Design review of a minibinder against an HTH marR-type domain-containing protein

The target is an HTH marR-type domain-containing protein, named for its helix-turn-helix fold.

Target sequence, possibly a single domain: MNDIDAPLPPDVLARRLTEVYDLVGPLYRRAQRGVEQGLAADGLSVGVRAVLTMLRRGGPMTVPQMGRAQAISRQFVQRMVNEAAALDLVESIPNPAHRRSSLIRLTDRGRAAIDGVLDREHRLLREVGSDLTDADVTTCLRVLGAMLTALDHVADA

The starting binder, 67 residues long: MSKEERKEIKRRIKELKLELYHLSRPYTNAHSSGKLSDEEGEELFKEYDRKKAEIQKQIAELEEKLQ

Predicted starting complex, target first:
């Protein structure tokens, strides 16, 4: 149960969330350095990786669905899907719900490739070696999720 | 060729492959701005394609030297 404490006043909340935000960049850069070198050696691009990640998490998707998930144009998503298909990492299948669009799904090779990335990240994270609890992680996810949701409105301003 | 020359070529290929891995990032960022006309978007795709092909050509030339 999370709230025997009162919510923080807005200016206090902003200061505390800034501390969280300041960690995101360094964490991401450190976590990604070796993974990206391996993917580059395998001929994958950052865009192809993003496509594989979306499909791994969400299952088969249309190109417009992926574009909305990443807030980028369908045309760039289509180009990344084409790159992934040329590597035999994804395939088009018929969309029974909408005959003018295709669903994109992972091939067996594509699933193995993205699972390999996740395995590399998993091994890195096992080295954290701290006394973090499930409650700690759940709270962290809630905070980061709230920040992501709130920041969706920045593009509208 | 010498072992040192071969090692330098392999290092350069690794650098170019990493550059190629990241190549789409600025174009994704530009599209996330929501500010591009259709014409501007198409010009960015042409630029991406040119740079991709150029890096791929450089990699291929270096790989040929290792044969």
């Amino acid at each position: 149960m999370n709230d025997i404490d009162a919510p923080l006043p807005p200016d206090v909340l902003a200061r505390r969330l800034t501390e969280v935000y300041d960690l995101v960049g360094p964490l991401y850069r450190r976590a990604q350095r070796g993974v990206e070198q391996g993917l580059a050696a395998d001929g994958l691009s950052v865009g192809v990786r993003a496509v594989l990640t979306m499909l791994r998490r969400g299952g088969p998707m249309t190109v417009p669905q992926m574009g909305r998930a990443q807030a980028i144009s369908r045309q760039f998503v289509q180009r990344m899907v084409n790159e992934a298909a040329a590597l035999d990492l994804v395939e088009s299948i018929p969309n029974p719900a909408h005959r003018r669009s295709s669903l994109i799904r992972l091939t067996d090779r594509g699933r193995a490739a993205i699972d390999g990335v996740l395995d590399r990240e998993h091994r890195l994270l096992r080295e954290v070696g701290s006394d973090l609890t499930d409650a700690d992680v759940t709270t962290c996810l809630r905070v980061l999720g709230a920040m992501l949701t709130a920041l969706d409105h920045v593009a509208d301003a | 060729m010498s072992k040192e020359e071969r090692k330098e070529i392999k290092r350069r290929i690794k650098e170019l492959k990493l550059e190629l891995y990241h190549l789409s990032r600025p174009y994704t960022n530009a599209h996330s701005s929501g500010k591009l006309s259709d014409e501007e978007g198409e010009e960015l795709f042409k630029e991406y394609d040119r740079k991709k092909a150029e890096i791929q050509k450089q990699i291929a030339e270096l790989e040929e030297k290792l044969q």

The site combines helix and loop residues from two stretches of the target, Glu36 to Ala50 and Ala71 to Glu83, which the binder meets with two helices. Every structure and binding outcome here is computed, not measured. Each variant is made from, and compared with, the best binder so far, called the reference.

1. The edit p.Lys17Ala shortens a first-helix lysine that rests against target Ala40. Predicted binding is essentially unchanged, and the starting design remains the reference. Alanine still touches Ala40, suggesting that this contact needs no long, charged side chain.

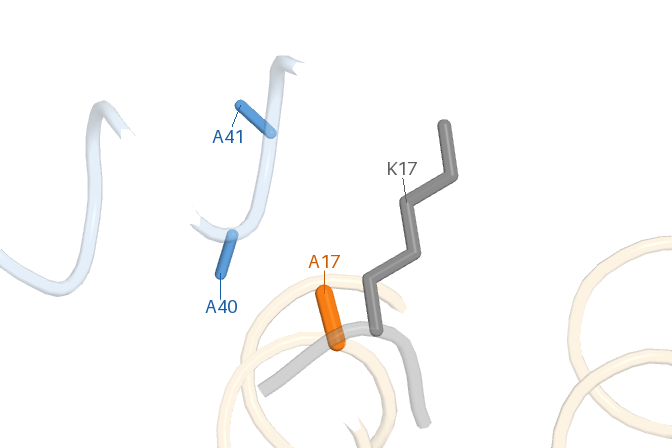
The edit p.Lys17Ala near target Ala40 and Ala41, with the old side chain gray, the new one orange and target residues blue. The close-ups each come from a single predicted structure, whose polar contacts are dashed; the text follows the consensus of the predictions, so the two can differ.

2. In p.Tyr21Phe, a first-helix tyrosine loses its hydroxyl. Tyr21 lies against target Glu36, Leu39, Ala40, Leu44, Ser45 and Val46, hydrogen-bonds to Arg49, and shares a backbone hydrogen bond with Val46. Predicted binding is far weaker, and tyrosine stays. No reliable binding arrangement emerges, so the hydroxyl probably matters, perhaps through Arg49.

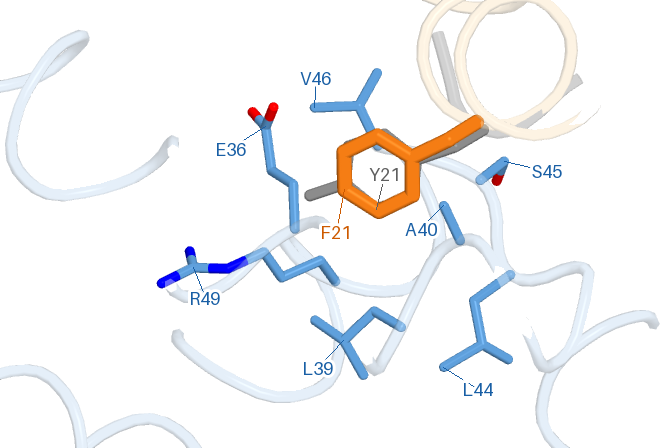
The edit p.Tyr21Phe among target Glu36, Leu39, Val46 and Arg49.

3. On the second helix, p.Phe45Leu replaces a ring that contacts target Gln75, Phe76 and Arg79. The modelled interface improves, and this variant becomes the reference. Leucine keeps all three partners, while binder Ser24 gains a hydrogen bond to the target Gly47 backbone, and the binder Asp38 backbone gains one to Gln75. A smaller hydrophobic residue may let the helices settle more snugly.

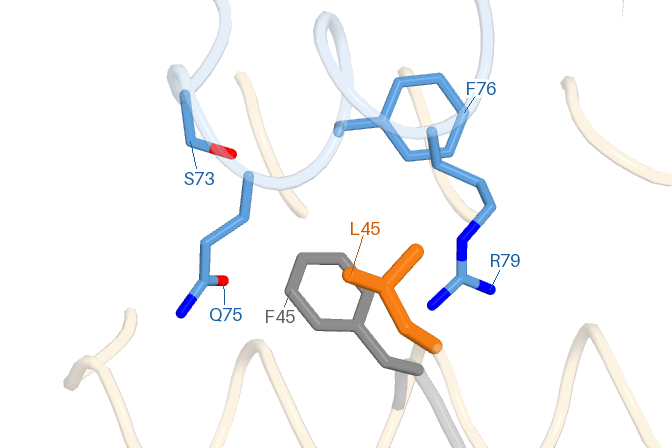
The edit p.Phe45Leu beside target Gln75, Phe76 and Arg79.

4. With p.Ser24Glu, an acid replaces the first-helix serine that bonds to target Gly47 and touches Met80. The predicted effect is strongly negative, so serine is kept. Glutamate bonds to the target Val46 and Gly47 backbones, but binder Tyr21 loses contact with target Ala40, Leu44 and Ser45. The longer side chain seems to unseat the tyrosine.

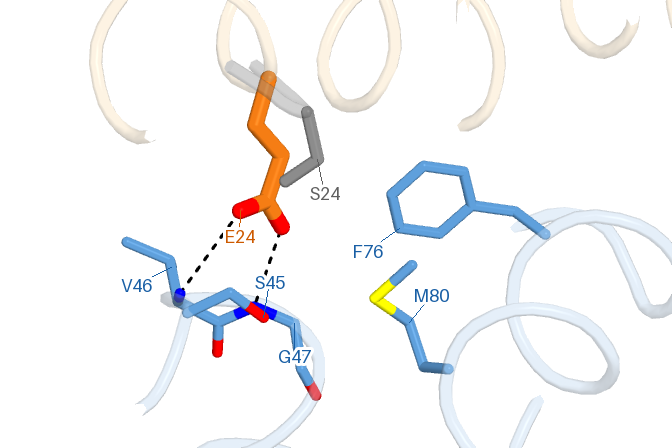
The edit p.Ser24Glu near target Val46, Gly47, Phe76 and Met80.

5. The edit p.Glu8Arg reverses a first-helix charge that has no lasting target contact. The predicted effect is neutral, and the reference stands. Arginine finds no steady partner either, presumably because it lies too far from the site.

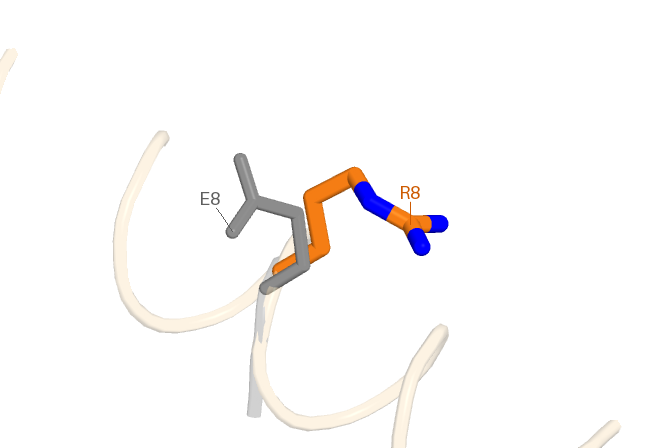
The edit p.Glu8Arg, with no target residue near enough to draw.

6. In p.Tyr21Arg, a flexible cation replaces the ring that nestles against target Leu39 and Val46 and bonds to Arg49. This is predicted to diminish binding sharply and is not adopted. The binder cannot be placed with confidence. Arginine probably fits the ring's space poorly and may repel Arg49.

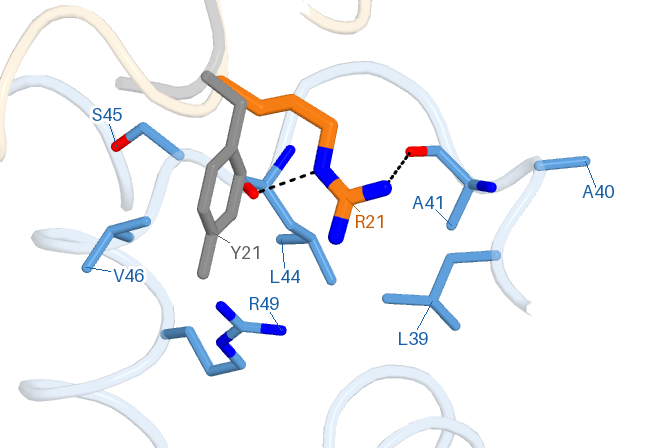
The edit p.Tyr21Arg among target Leu39, Val46 and Arg49.

7. The edit p.Lys46Glu reverses the charge of a second-helix lysine with no steady target partner. Predicted binding is stronger, making this the reference. Glu46 only grazes target Arg79, but that arginine gains a salt bridge with binder Glu42 and a hydrogen bond with the binder Leu45 backbone. A more acidic surface likely suits its positive charge.

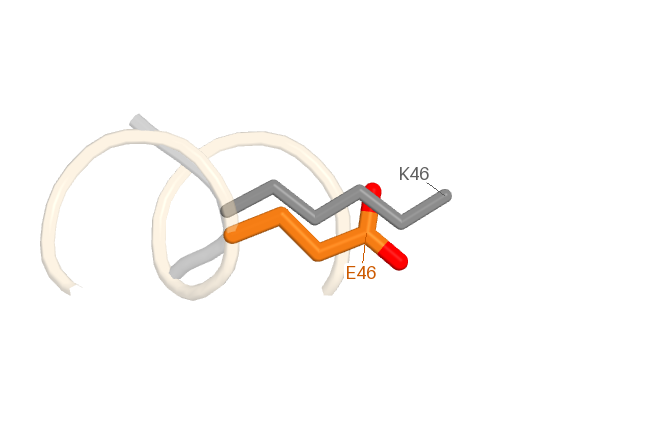
The edit p.Lys46Glu, with no target residue within drawing distance.

8. This variant combines p.Leu18Ala, p.Ser24Asn and p.Glu42Met, at residues that currently contact target Gln37, Phe76 and Arg79, respectively. The modelled interface deteriorates severely, and none is kept. Ala18 brushes target Ala40, Asn24 bonds to target Ser45 and Gly47, and Met42 meets target Gln75 but cannot form the Arg79 salt bridge. Binder Tyr21 and Arg25 also lose their respective bonds to target Arg49 and Glu36. These polar losses may explain the result, but no single edit can be blamed.

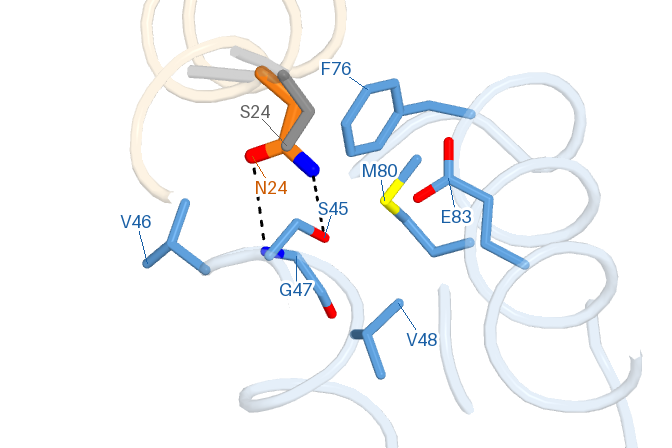
The edit p.Ser24Asn near target Ser45, Gly47, Phe76 and Met80.

9. With p.Tyr21His, a smaller ring replaces the tyrosine that lies along target Leu44 to Val46 and reaches Arg49. The predicted effect is large and negative, leaving the reference in place. Histidine retains most contacts and bonds to the Leu44 backbone, but misses Arg49. As with phenylalanine, a ring alone appears insufficient.

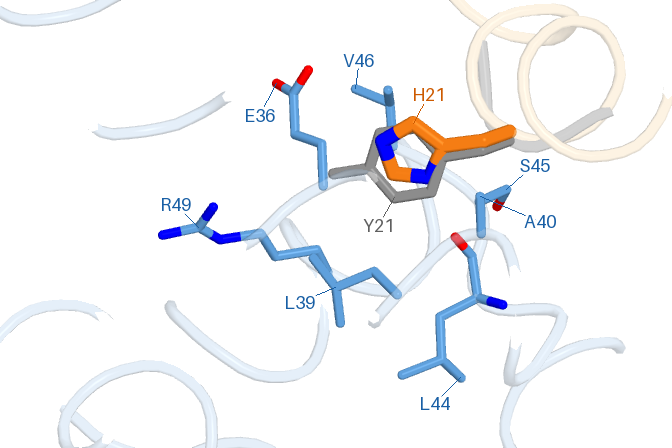
The edit p.Tyr21His among target Leu44, Val46 and Arg49.

10. The edit p.Tyr48Trp enlarges a second-helix residue that touches target Met80 and hydrogen-bonds to Glu83. Predicted binding is weaker, so tyrosine remains. Tryptophan leans on target Phe76, Arg79 and Met80 but gives up Glu83, and the backbones of binder Asp38 and Leu45 lose their bonds to the target. Extra packing apparently does not repay these losses.

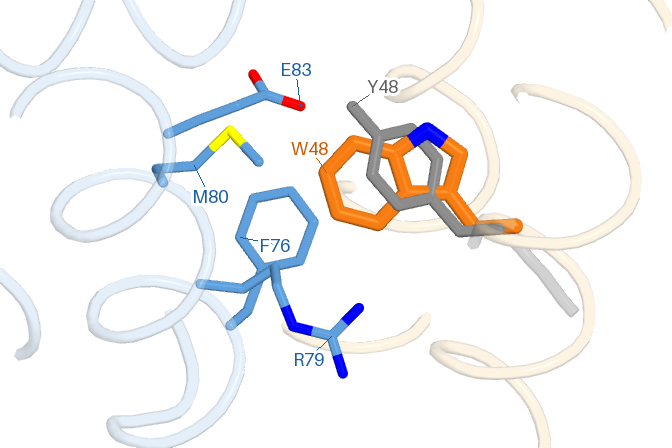
The edit p.Tyr48Trp beside target Phe76, Arg79, Met80 and Glu83.

11. In p.Tyr48His, the same tyrosine, facing target Met80 and Glu83, gives way to a smaller ring. This is predicted to diminish binding greatly and is dropped. No dependable complex is obtained. Histidine may be too short to cover Met80 and also reach Glu83.

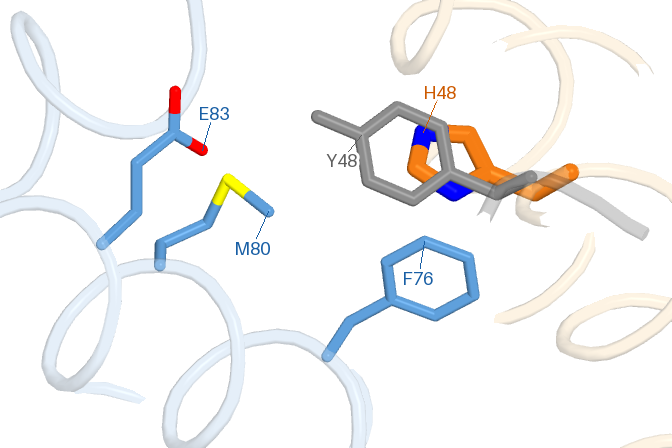
The edit p.Tyr48His beside target Phe76, Met80 and Glu83.

12. Here p.Ser24Trp, p.Gly41Ser and p.Leu45Asp come together. Binder Ser24 touches target Phe76, Gly41 skims target Gln75, and Leu45 contacts both along with target Arg79. Predicted binding is much weaker, and the edits are discarded. The binder's placement becomes uncertain. Bulk at position 24 or charge at hydrophobic position 45 could be responsible, but the effects cannot be separated.

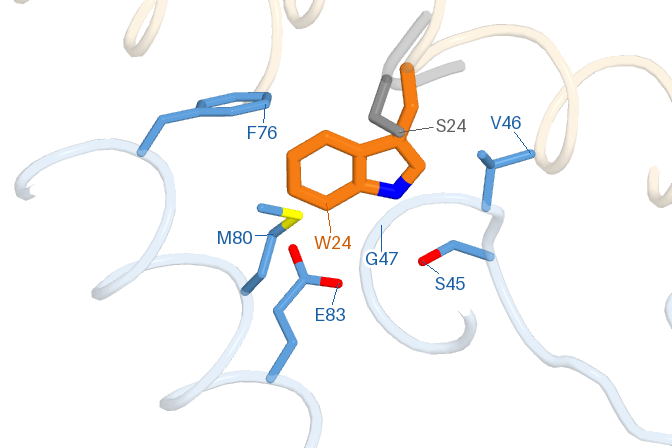
The edit p.Ser24Trp near target Gly47, Phe76 and Met80.

13. The edit p.Tyr21Asn puts a short amide in place of the ring lying among target Glu36, Leu39, Val46 and Arg49. The modelled interface deteriorates sharply, and the reference holds. Asparagine keeps only the contact with target Ser45 and the backbone bond with Val46, probably because it lacks the size to fill the site.

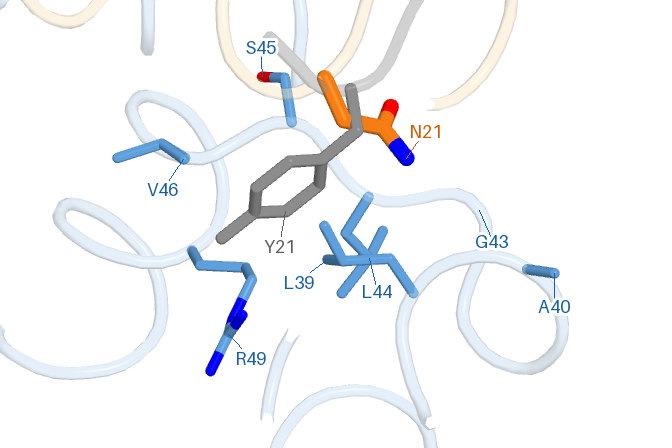
The edit p.Tyr21Asn among target Ser45, Val46 and Arg49.

14. On the first helix, p.Tyr27Arg replaces a ring resting on target Phe76. The predicted effect is strongly negative, and the edit is left behind. With no trustworthy placement, there are no new contacts to explain this, though a charged group may be a poor neighbor for that hydrophobic patch.

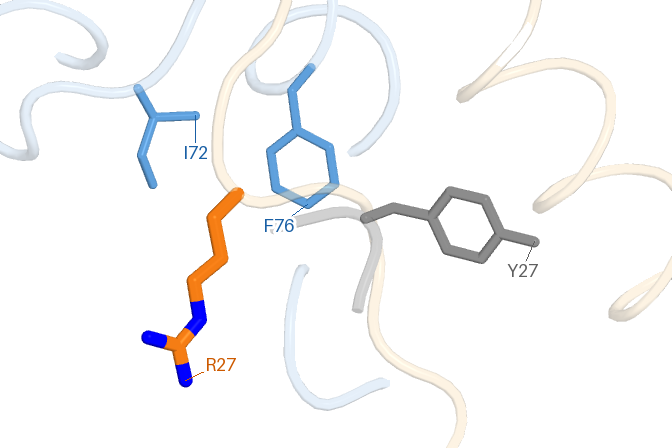
The edit p.Tyr27Arg, overlaid on the reference pose, near target Ile72 and Phe76.

15. This variant joins p.Tyr21Gln, p.Ser24Phe and p.Tyr48His, at residues whose target partners include Arg49, Phe76 and Glu83, respectively. Predicted binding is far weaker, and nothing carries forward. No convincing bound arrangement is found. The histidine edit has a similar effect alone, so the contribution of the other two is unclear.

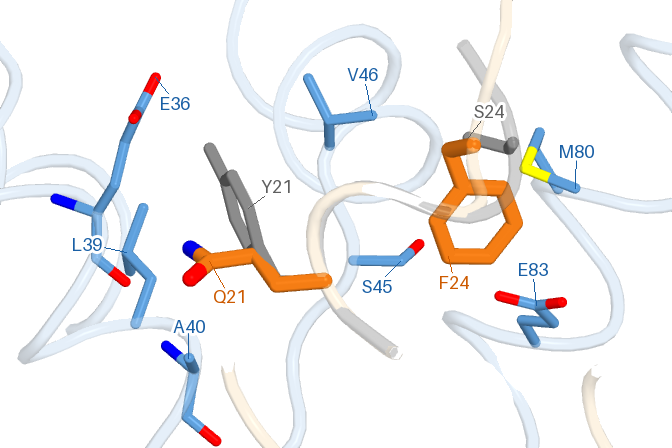
The edits p.Tyr21Gln and p.Ser24Phe, overlaid on the reference pose, near target Glu36, Val46 and Met80.

16. With p.His31Leu, the first helix loses a histidine that touches target Ile72, Ser73 and Phe76 and bonds to Ser73 through both backbone and side chain. The edit is predicted to diminish binding, so histidine stays. Leucine retains only Phe76, suggesting that this target loop needs a polar partner.

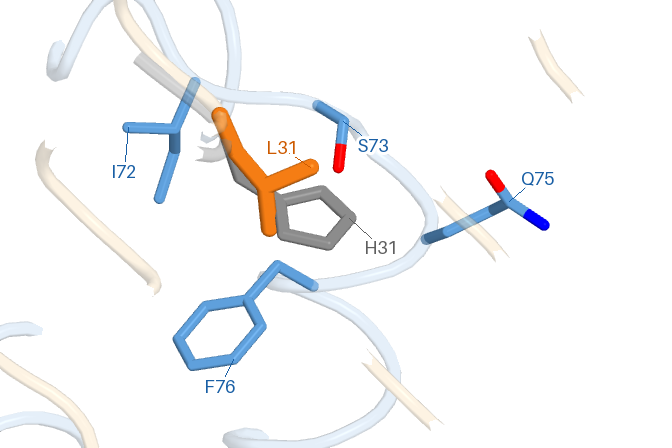
The edit p.His31Leu beside target Ile72, Ser73 and Phe76.

17. The edit p.Leu45Ile moves the branch point of the side chain lying against target Gln75, Phe76 and Arg79. Predicted binding is about the same, and leucine is retained. Isoleucine keeps that packing, although Arg79 loses its bond to this residue's backbone and its salt bridge with binder Glu42. Similar hydrophobic volume seems to be enough.

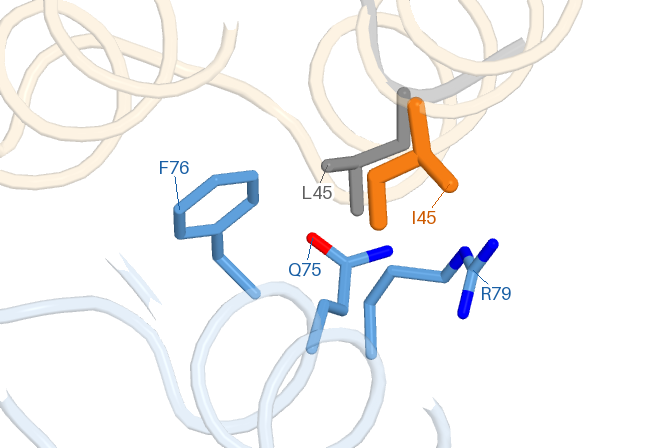
The edit p.Leu45Ile beside target Gln75, Phe76 and Arg79.

18. On the first helix, p.Leu20Ala, p.His22Arg and p.Thr28Met are combined. Leu20 grazes target Ser45, His22 lightly meets target Glu36 and Val46, and Thr28 rests on target Ile72 and Phe76. The set is predicted to boost binding and enters the reference. Arg22 forms a salt bridge with Glu36, while Ala20 and Met28 keep their predecessors' partners. Charge pairing and fuller hydrophobic cover may both help, but neither is tested alone.

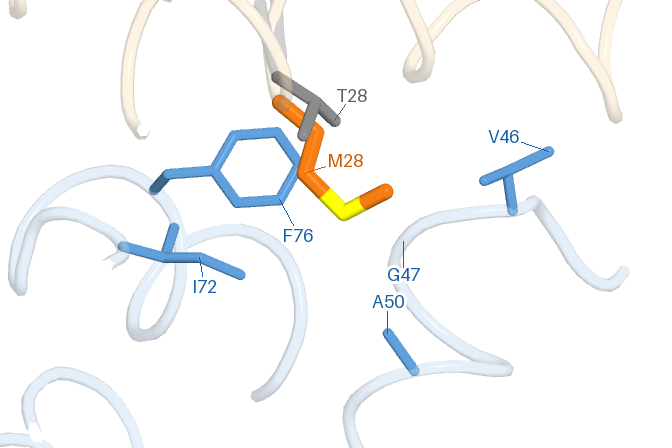
The edit p.Thr28Met near target Val46, Ala50, Ile72 and Phe76.

The best design overall is variant 18, which carries p.Leu20Ala, p.His22Arg, p.Thr28Met, p.Phe45Leu and p.Lys46Glu. Its interface is modelled with confidence, and its predicted binding is far stronger than that of the starting design.

Final sequence: MSKEERKEIKRRIKELKLEAYRLSRPYMNAHSSGKLSDEEGEELLEEYDRKKAEIQKQIAELEEKLQ

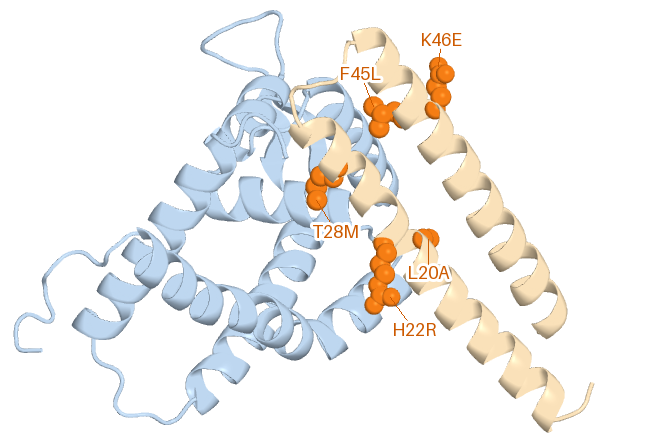
The final complex, with the target pale blue, the binder pale orange and side chains that differ from the start as orange spheres.

The predictions favor a binder anchored by Tyr21, whose ring and hydroxyl together suit the target surface around Leu39, Val46 and Arg49. They also favor binder Tyr48 against target Met80 and Glu83, and binder His31 as a hydrogen-bonding partner for target Ser73. Binder Tyr27 is preferred to arginine, although it is not among the final design's steady contacts. Position 24 appears to need a small residue such as serine, and position 45 a medium aliphatic one, leucine or isoleucine.

Around this core, the predictions favor complementary charges: binder Glu42, Glu46 and Asp49 near target Arg79, binder Arg22 and Arg25 at target Glu36, and binder Lys52 at target Glu83. Of these, only Glu46 is supported by an isolated edit; Arg22 shares its evidence with Ala20 and the hydrophobic Met28. The changes to avoid are replacing the interface tyrosines, enlarging position 24, and trading hydrogen bonds at positions 31 or 48 for hydrophobic contact.